Mutational analysis of a nanobody against a cellobiose-specific IIA component

The target was the PTS system cellobiose-specific IIA component from Erysipelotrichaceae.

Target sequence: MNEVDLTQKIEQRLLMIVAHAGDANAKVFDAIDEYESGDTERAYAILDEAQKELLIAHRSQYELMNEEAQGEEIVPSILMIHAMDICMNAANSIQYTKRLIALLETKK

Starting nanobody (VHH), numbered sequentially along the chain: EVQLVESGGGLVQPGRSLTLSCAASGFTVRDYVPGWYRQAPGKQRELVAAILLDITYYADSVKGRFTISRDNAKNSIYLQMNSLRPEDTALYYCAALDLSTGRMYWGQGTQVTVSS

Folding the sequences together gives this model.
Amino acid sequence: MNEVDLTQKIEQRLLMIVAHAGDANAKVFDAIDEYESGDTERAYAILDEAQKELLIAHRSQYELMNEEAQGEEIVPSILMIHAMDICMNAANSIQYTKRLIALLETKK
Amino acid sequence: EVQLVESGGGLVQPGRSLTLSCAASGFTVRDYVPGWYRQAPGKQRELVAAILLDITYYADSVKGRFTISRDNAKNSIYLQMNSLRPEDTALYYCAALDLSTGRMYWGQGTQVTVSS
Repeated sequence: MNEVDLTQKIEQRLLMIVAHAGDANAKVFDAIDEYESGDTERAYAILDEAQKELLIAHRSQYELMNEEAQGEEIVPSILMIHAMDICMNAANSIQYTKRLIALLETKK
Repeated sequence: EVQLVESGGGLVQPGRSLTLSCAASGFTVRDYVPGWYRQAPGKQRELVAAILLDITYYADSVKGRFTISRDNAKNSIYLQMNSLRPEDTALYYCAALDLSTGRMYWGQGTQVTVSS
């Protein structure tokens, strides 16, 4: 695989990570909407869906880490930084929202 | 203020083609990560395609059949769907991701139905 093909493959993977992580984060807001409407069961189901989508992005991140550890030269990029940031944001959003919903339920 | 409006959906026979369009307003598509997502009845919303600069991504189920593109002058995003299959039946959403905030903007969706 030549250098151009490797770079395009990495960039396509990073774009996929960004898109999935962004959608996972969007689902967290959908879950909050369902909770506000009184459907707590649906809210948790959507959060589970968000976690499953984020897993797709995490597997791609892990694959990149394995390739770097096996000697592939992976040069950091602005897109790579964004992909990691958006994944972390989505992961935090899911966990904090689950915890907040649980806390609010104990005060009913 | 920020809007995405999809068009071009419809009922088509298997093997035919459709072009979906998405007109954006309130922001410049060049500065975001546009994408197409779809949701079939009873299924989770899934990523179909995304574009950033000259970089494109396609889900495996559509690779080689679908093409995402954008027209910065018209502030619009397109999805060319060729060789359509019944499993492509879904509500198709145009979306744009703001990389600086992680916020996703969504259109209302356009229905694509592929049946004989």

All structures and effects described here were predicted computationally and remain unverified by experiment.

(1) Together, the binder mutations p.Leu52Asp, p.Thr56Ser and p.Leu99Phe were predicted to weaken binding greatly. In the starting binder, Leu52 (CDR2) lay against target Leu79, Thr56 (CDR2) made a backbone hydrogen bond to target Gln12, and Leu99 (CDR3) rested on target His82. The variant could not be placed reliably on the target. A charge beside Leu79 may have been unfavorable, but the three effects were not separable, and the starting design remained the parent sequence.

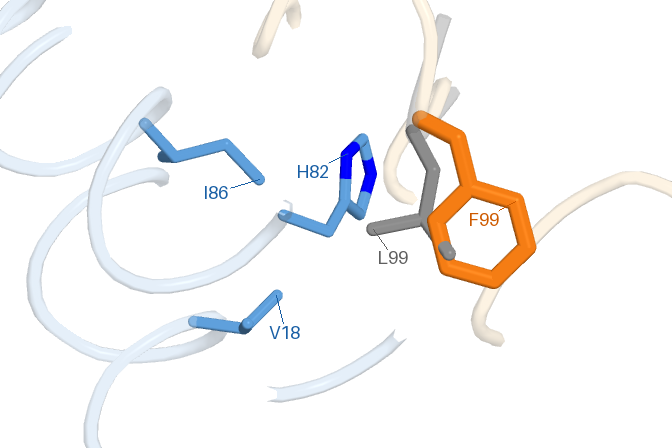
Binder mutation p.Leu99Phe, with the old side chain in gray, the new one in orange, and target Val18, His82 and Ile86 in blue. Throughout, dashed lines are the polar contacts of just the one model drawn; a bond that most other predictions lack is treated as absent in the text.

(2) The variant carrying p.Leu52Val and p.Ile55Leu was predicted to be strongly affinity-lowering. In the parent sequence, these CDR2 side chains met target Leu79 and target Glu11, Gln12 and Leu15, respectively. No dependable binding mode emerged for the variant, which was discarded. Both replacements were hydrophobic, suggesting that length or branching mattered at one or both sites.

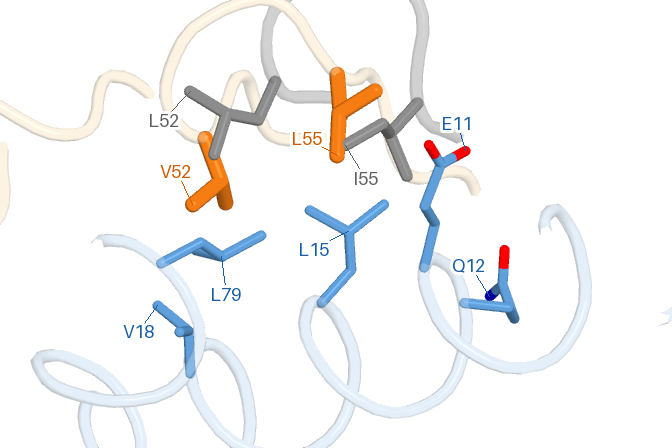
Mutations p.Ile55Leu and p.Leu52Val with target Glu11, Gln12, Leu15, Val18 and Leu79.

(3) When p.Leu52Met, p.Leu99Gln and p.Gly102His were introduced into the parent sequence, predicted binding declined. Both leucines had made packing contacts, whereas Gly102 (CDR3) had only grazed target Asn25. Polar glutamine may have been a poor substitute for leucine against target His82, but the variant's position was uncertain and no cause was isolated. None of the three was kept.

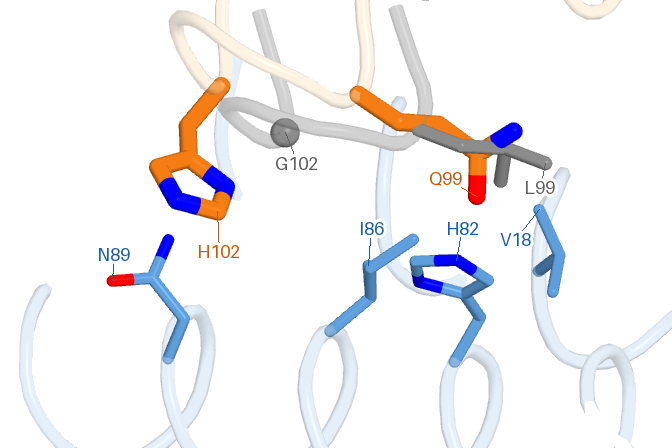
Mutations p.Leu99Gln and p.Gly102His, overlaid on the parent's pose, with target Val18, His82, Ile86 and Asn89.

(4) The variant with p.Asp54Gly (CDR2) and p.Ser100Arg (CDR3) was modelled to bind far worse and was dropped. Neither original residue touched the target consistently, and the variant gave no reliable complex, so contacts did not explain the loss.

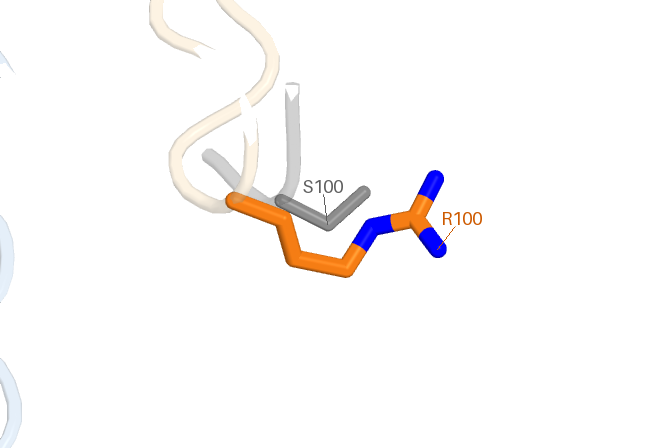
Mutation p.Ser100Arg, with no target residue near enough to draw.

(5) The computed interaction between the target and the p.Arg30Ser variant was essentially unaffected. Neither side chain made a lasting target contact from this CDR1 position, and Arg30 was retained.

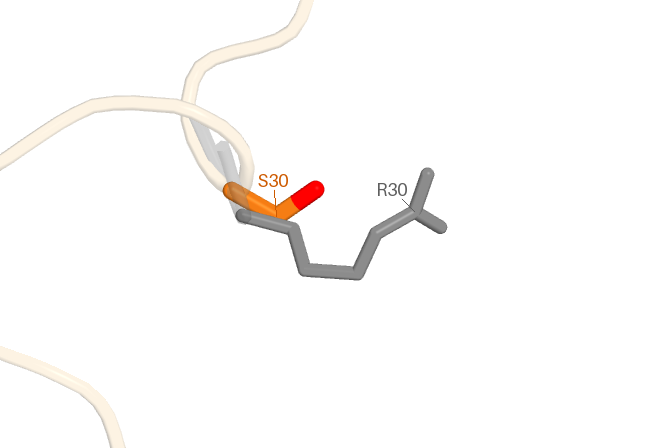
Mutation p.Arg30Ser, with no target residue near enough to draw.

(6) The predicted effect of p.Leu99His was to weaken binding greatly. The leucine had rested against target His82, and with histidine the binder could no longer be positioned with confidence. This single mutation suggested that the site preferred an aliphatic side chain to a polar ring, consistent with variants 1 and 3. Leu99 was retained.

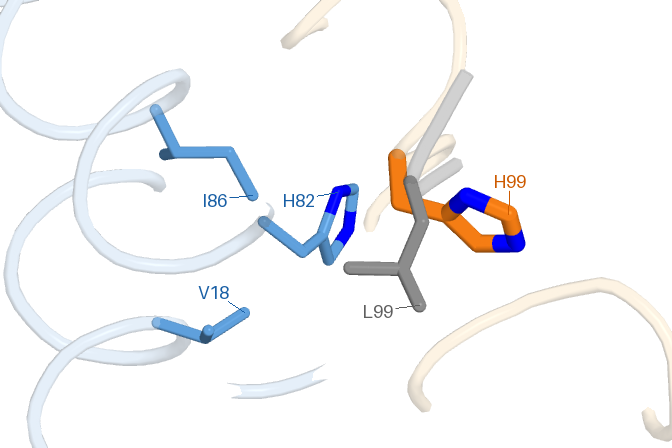
Mutation p.Leu99His with target Val18, His82 and Ile86.

(7) The variant carrying p.Ser100Gly and p.Gly102Gln was predicted to be affinity-enhancing and became the parent sequence. Binder position 100 had no stable target contact before or after. Where Gly102 had only brushed target Asn25, glutamine reached target Ile86 and Asn89 and hydrogen-bonded to the latter. Its methylene groups and terminal amide plausibly suited this mixed nonpolar and polar patch, although a contribution from Gly100 could not be excluded.

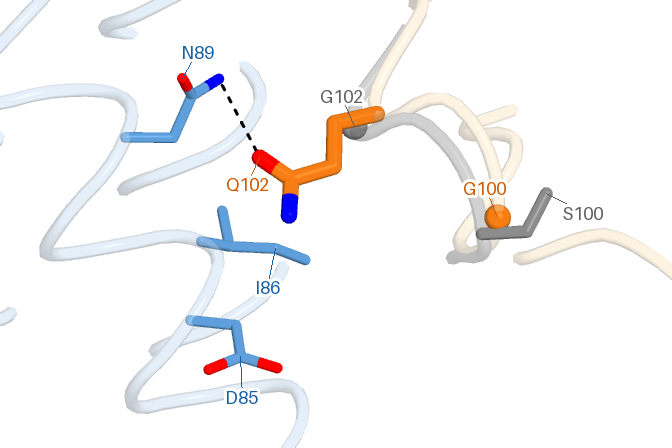
Mutations p.Gly102Gln and p.Ser100Gly with target Asp85, Ile86 and Asn89.

(8) When p.Met104Gln was introduced into CDR3, modelled binding declined. Methionine had fitted against target Gly22 and Asp23, whereas glutamine only skimmed these residues and Ala26. Binder Arg45 also came close to the similarly charged target Lys27. The shallow helix surface at Gly22 probably favored a flexible nonpolar side chain, and Met104 was kept.

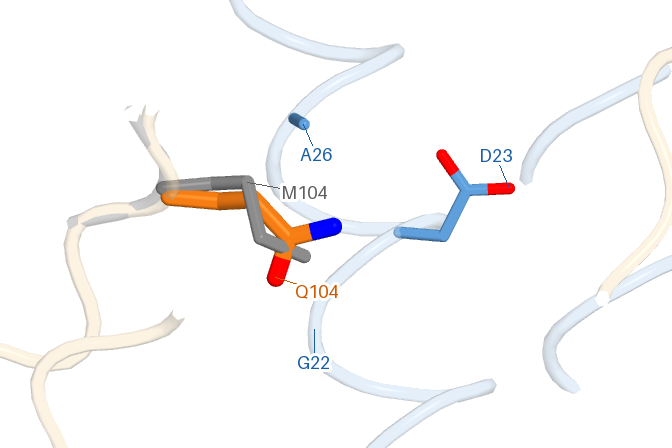
Mutation p.Met104Gln with target Gly22, Asp23 and Ala26.

(9) The p.Ala50Phe variant was predicted to bind far worse and was discarded. The methyl group of Ala50 (CDR2) had sat against target Leu15, and the variant yielded no trustworthy placement. The much larger ring may have been hard to accommodate among the neighboring residues of this particular parent sequence.

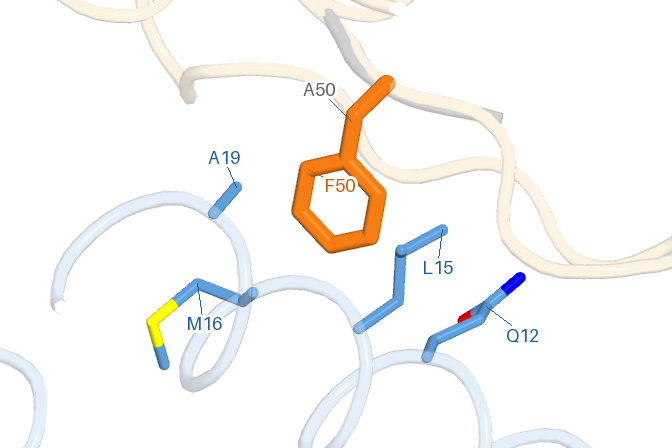
Mutation p.Ala50Phe, overlaid on the parent's pose, with target Gln12, Leu15, Met16 and Ala19.

(10) The computed interaction between the target and the p.Gln102Thr variant suffered. Threonine preserved the hydrogen bond to target Asn89 but lost the packing against Ile86 and Asn89, and binder Leu52 parted from target Leu79. The hydrogen bond alone thus appeared insufficient to replace the longer glutamine, which was retained.

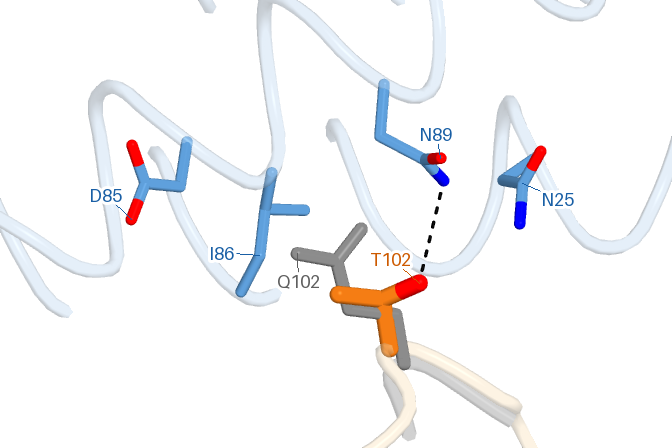
Mutation p.Gln102Thr with target Asn25, Asp85, Ile86 and Asn89.

(11) Jointly, p.Tyr57Arg and p.Leu97Arg were predicted to weaken binding greatly. Tyr57 (CDR2) had covered target Leu15 and Met16, and Leu97 (CDR3) had met target Val18 and Gly22. The variant had no well-defined binding mode and was dropped. Burying charge against these nonpolar surfaces was a likely cost, though neither arginine was tested alone.

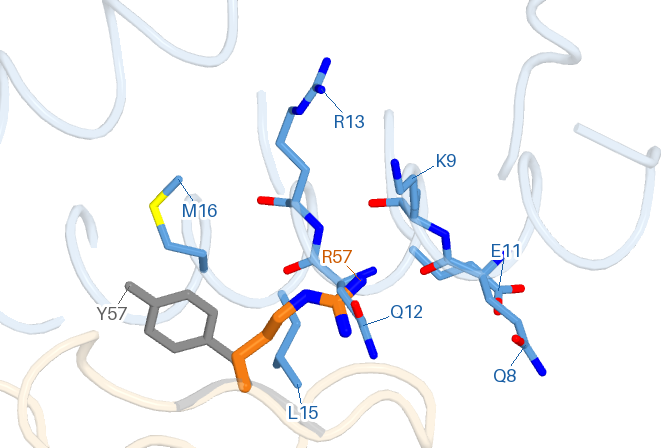
Mutation p.Tyr57Arg, overlaid on the parent's pose, with target residues including Gln12, Arg13, Leu15 and Met16.

(12) Variant p.Leu52Tyr was predicted to be affinity-enhancing and was carried forward. Tyrosine contacted target Leu15 and Leu79, as leucine had in the parent sequence, and its broad ring may have covered them more fully. Elsewhere, binder Gln102 gained a hydrogen bond to target Asp85. Framework Tyr37 lost its hydrogen bond to the backbone of target Ala19, and framework Trp106 lost contact with target Ala26.

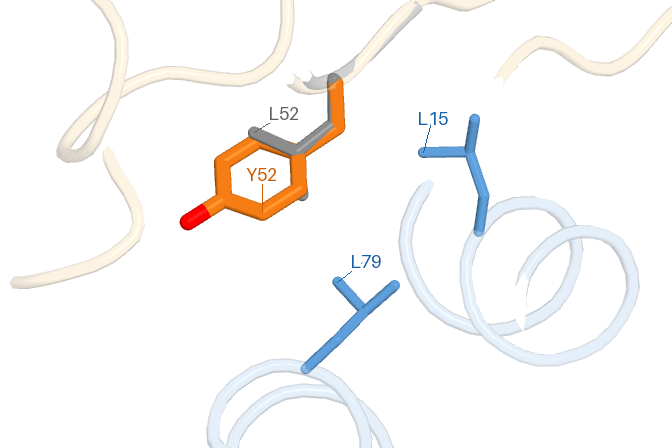
Mutation p.Leu52Tyr with target Leu15 and Leu79.

(13) When p.Pro34Met (CDR1), p.Leu53Lys and p.Thr56Ile (both CDR2) were introduced, predicted binding improved, and all three entered the parent sequence. Before and after, positions 34 and 53 lacked stable target contacts, and position 56 only grazed target Gln12 and Leu15. However, binder Val33 now packed against target Leu15 and Val18, and binder Tyr37 recovered its hydrogen bond, while binder Leu97 lost contact with target Gly22. The benefit may have come from a shift in the loops and could not be assigned to one mutation.

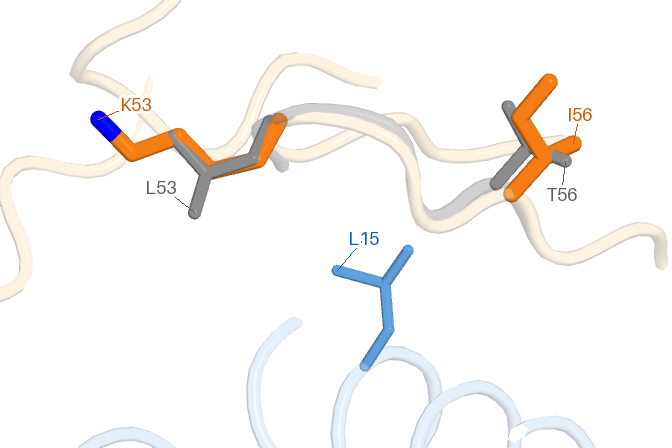
Mutations p.Thr56Ile and p.Leu53Lys with target Leu15.

(14) The variant with p.Val33Tyr, p.Ala50Phe and p.Ile56Gln was modelled to bind about as well as the parent sequence and was not adopted. Tyr33 (CDR1) kept valine's contacts, reached target Leu79 and His82, and hydrogen-bonded to the histidine. Phe50 met target Ala19 as well as Leu15, and position 56 stayed peripheral. Binder Gln102 gained a backbone hydrogen bond with target Asn25.

These gains were perhaps offset, because binder Tyr52 lost both target leucines and binder Arg45 lost a backbone hydrogen bond with target Lys27. The tolerance of Phe50 here, unlike in variant 9, suggested that its effect depended on its surroundings.

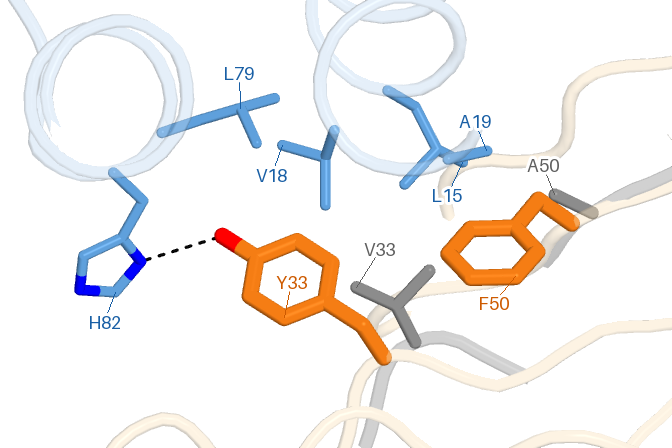
Mutations p.Val33Tyr and p.Ala50Phe with target Leu15, Val18, Ala19, Leu79 and His82.

(15) With p.Val33Tyr and p.Gln102Lys, the computed interaction suffered, and neither was kept. Tyr33 added target Ala19 to valine's contacts. Lys102 lay against target Asp85 and Asn89 and formed a salt bridge with Asp85, but lacked glutamine's Ile86 contact and Asn89 hydrogen bond. Binder Leu97 also came away from target Val18 and Ile86, and binder Arg45 again lost its backbone hydrogen bond. The new charge pair apparently did not compensate, although either mutation could have caused the decline.

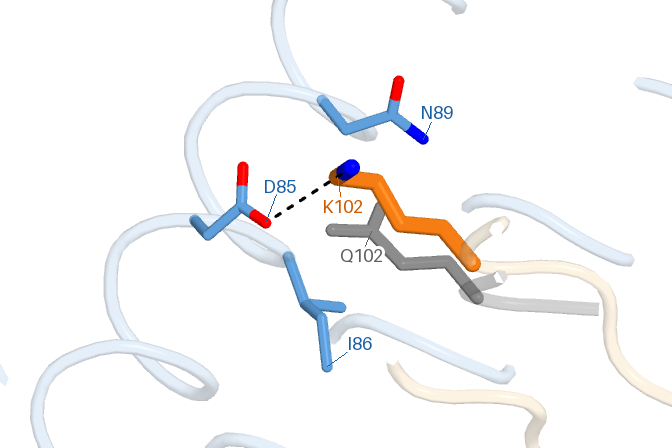
Mutation p.Gln102Lys with target Asp85, Ile86 and Asn89.

(16) The predicted effect of p.Tyr57Gly was to leave binding roughly as it was, and the parent sequence was retained. Removing the ring left only marginal contact with target Leu15 and Met16. Binder Val33 lost contact with target Val18, and binder Leu99 lost a backbone hydrogen bond with target His82. Framework Leu47 newly packed against target Met16, which may partly explain why the tyrosine was dispensable.

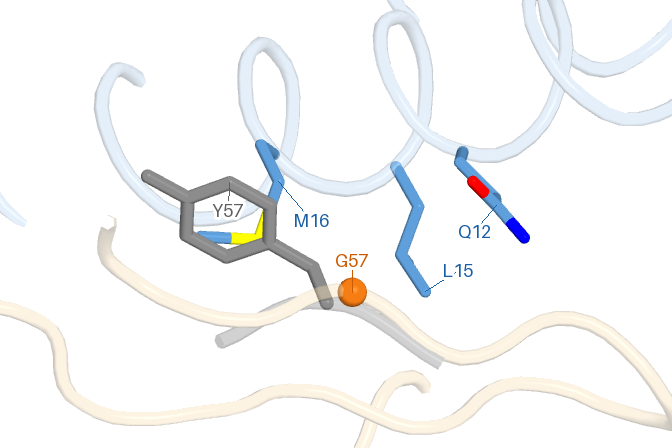
Mutation p.Tyr57Gly with target Gln12, Leu15 and Met16.

(17) The variant carrying p.Tyr57His and p.Leu97Val was predicted to be affinity-lowering and was discarded. Histidine maintained the contacts with target Leu15 and Met16, but the shorter valine scarcely reached target Val18 and Ile86, against which leucine had packed. Binder Met104 also lost contact with target Ala26. Since position 57 had tolerated glycine, shortening Leu97 was the likelier cause, though it was not tested alone.

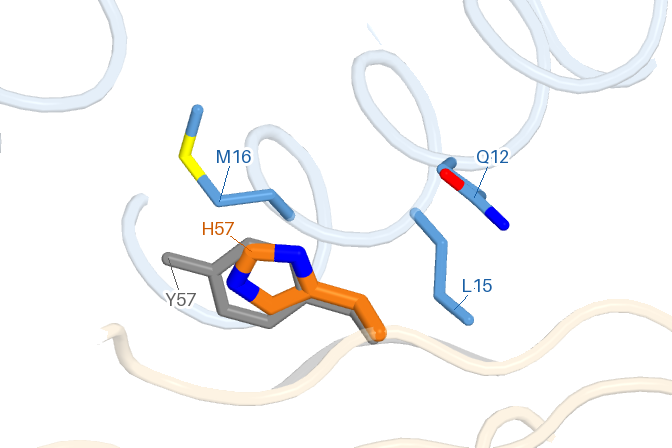
Mutation p.Tyr57His with target Gln12, Leu15 and Met16.

Variant 13 was the best design overall. It carried p.Pro34Met, p.Leu52Tyr, p.Leu53Lys, p.Thr56Ile, p.Ser100Gly and p.Gly102Gln, had a confidently modelled interface, and was predicted to bind far better than the starting nanobody.

Final sequence: EVQLVESGGGLVQPGRSLTLSCAASGFTVRDYVMGWYRQAPGKQRELVAAIYKDIIYYADSVKGRFTISRDNAKNSIYLQMNSLRPEDTALYYCAALDLGTQRMYWGQGTQVTVSS

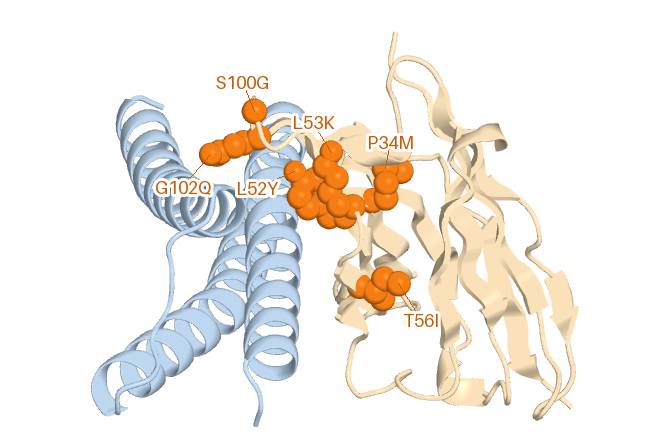
The final complex, with the target in pale blue, the binder in pale orange, and side chains that differ from the start as orange spheres.

Overall, the predictions favored nonpolar coverage of the target's helices around Leu15, Val18, Gly22, Leu79, His82 and Ile86. On the binder, this meant tyrosine at 52, leucines at 97 and 99, and methionine at 104, supported by Val33, Ala50 and Ile55. At 102 they favored glutamine, long enough to reach target Ile86 while hydrogen-bonding to target Asn89. Framework contacts, never varied, completed the interface, notably salt bridges from Arg45 to target Asp23 and Asp30 and the hydrogen bond from Tyr37 to target Ala19.

The predictions disfavored polar replacements at binder positions 99 and 104, threonine at 102, and phenylalanine introduced alone at 50. Less certainly, because the evidence came from combined mutations, they disfavored shorter or charged side chains at 52 and 97. An extra hydrogen bond or salt bridge brought no predicted gain in variants that lost the packing at those two positions.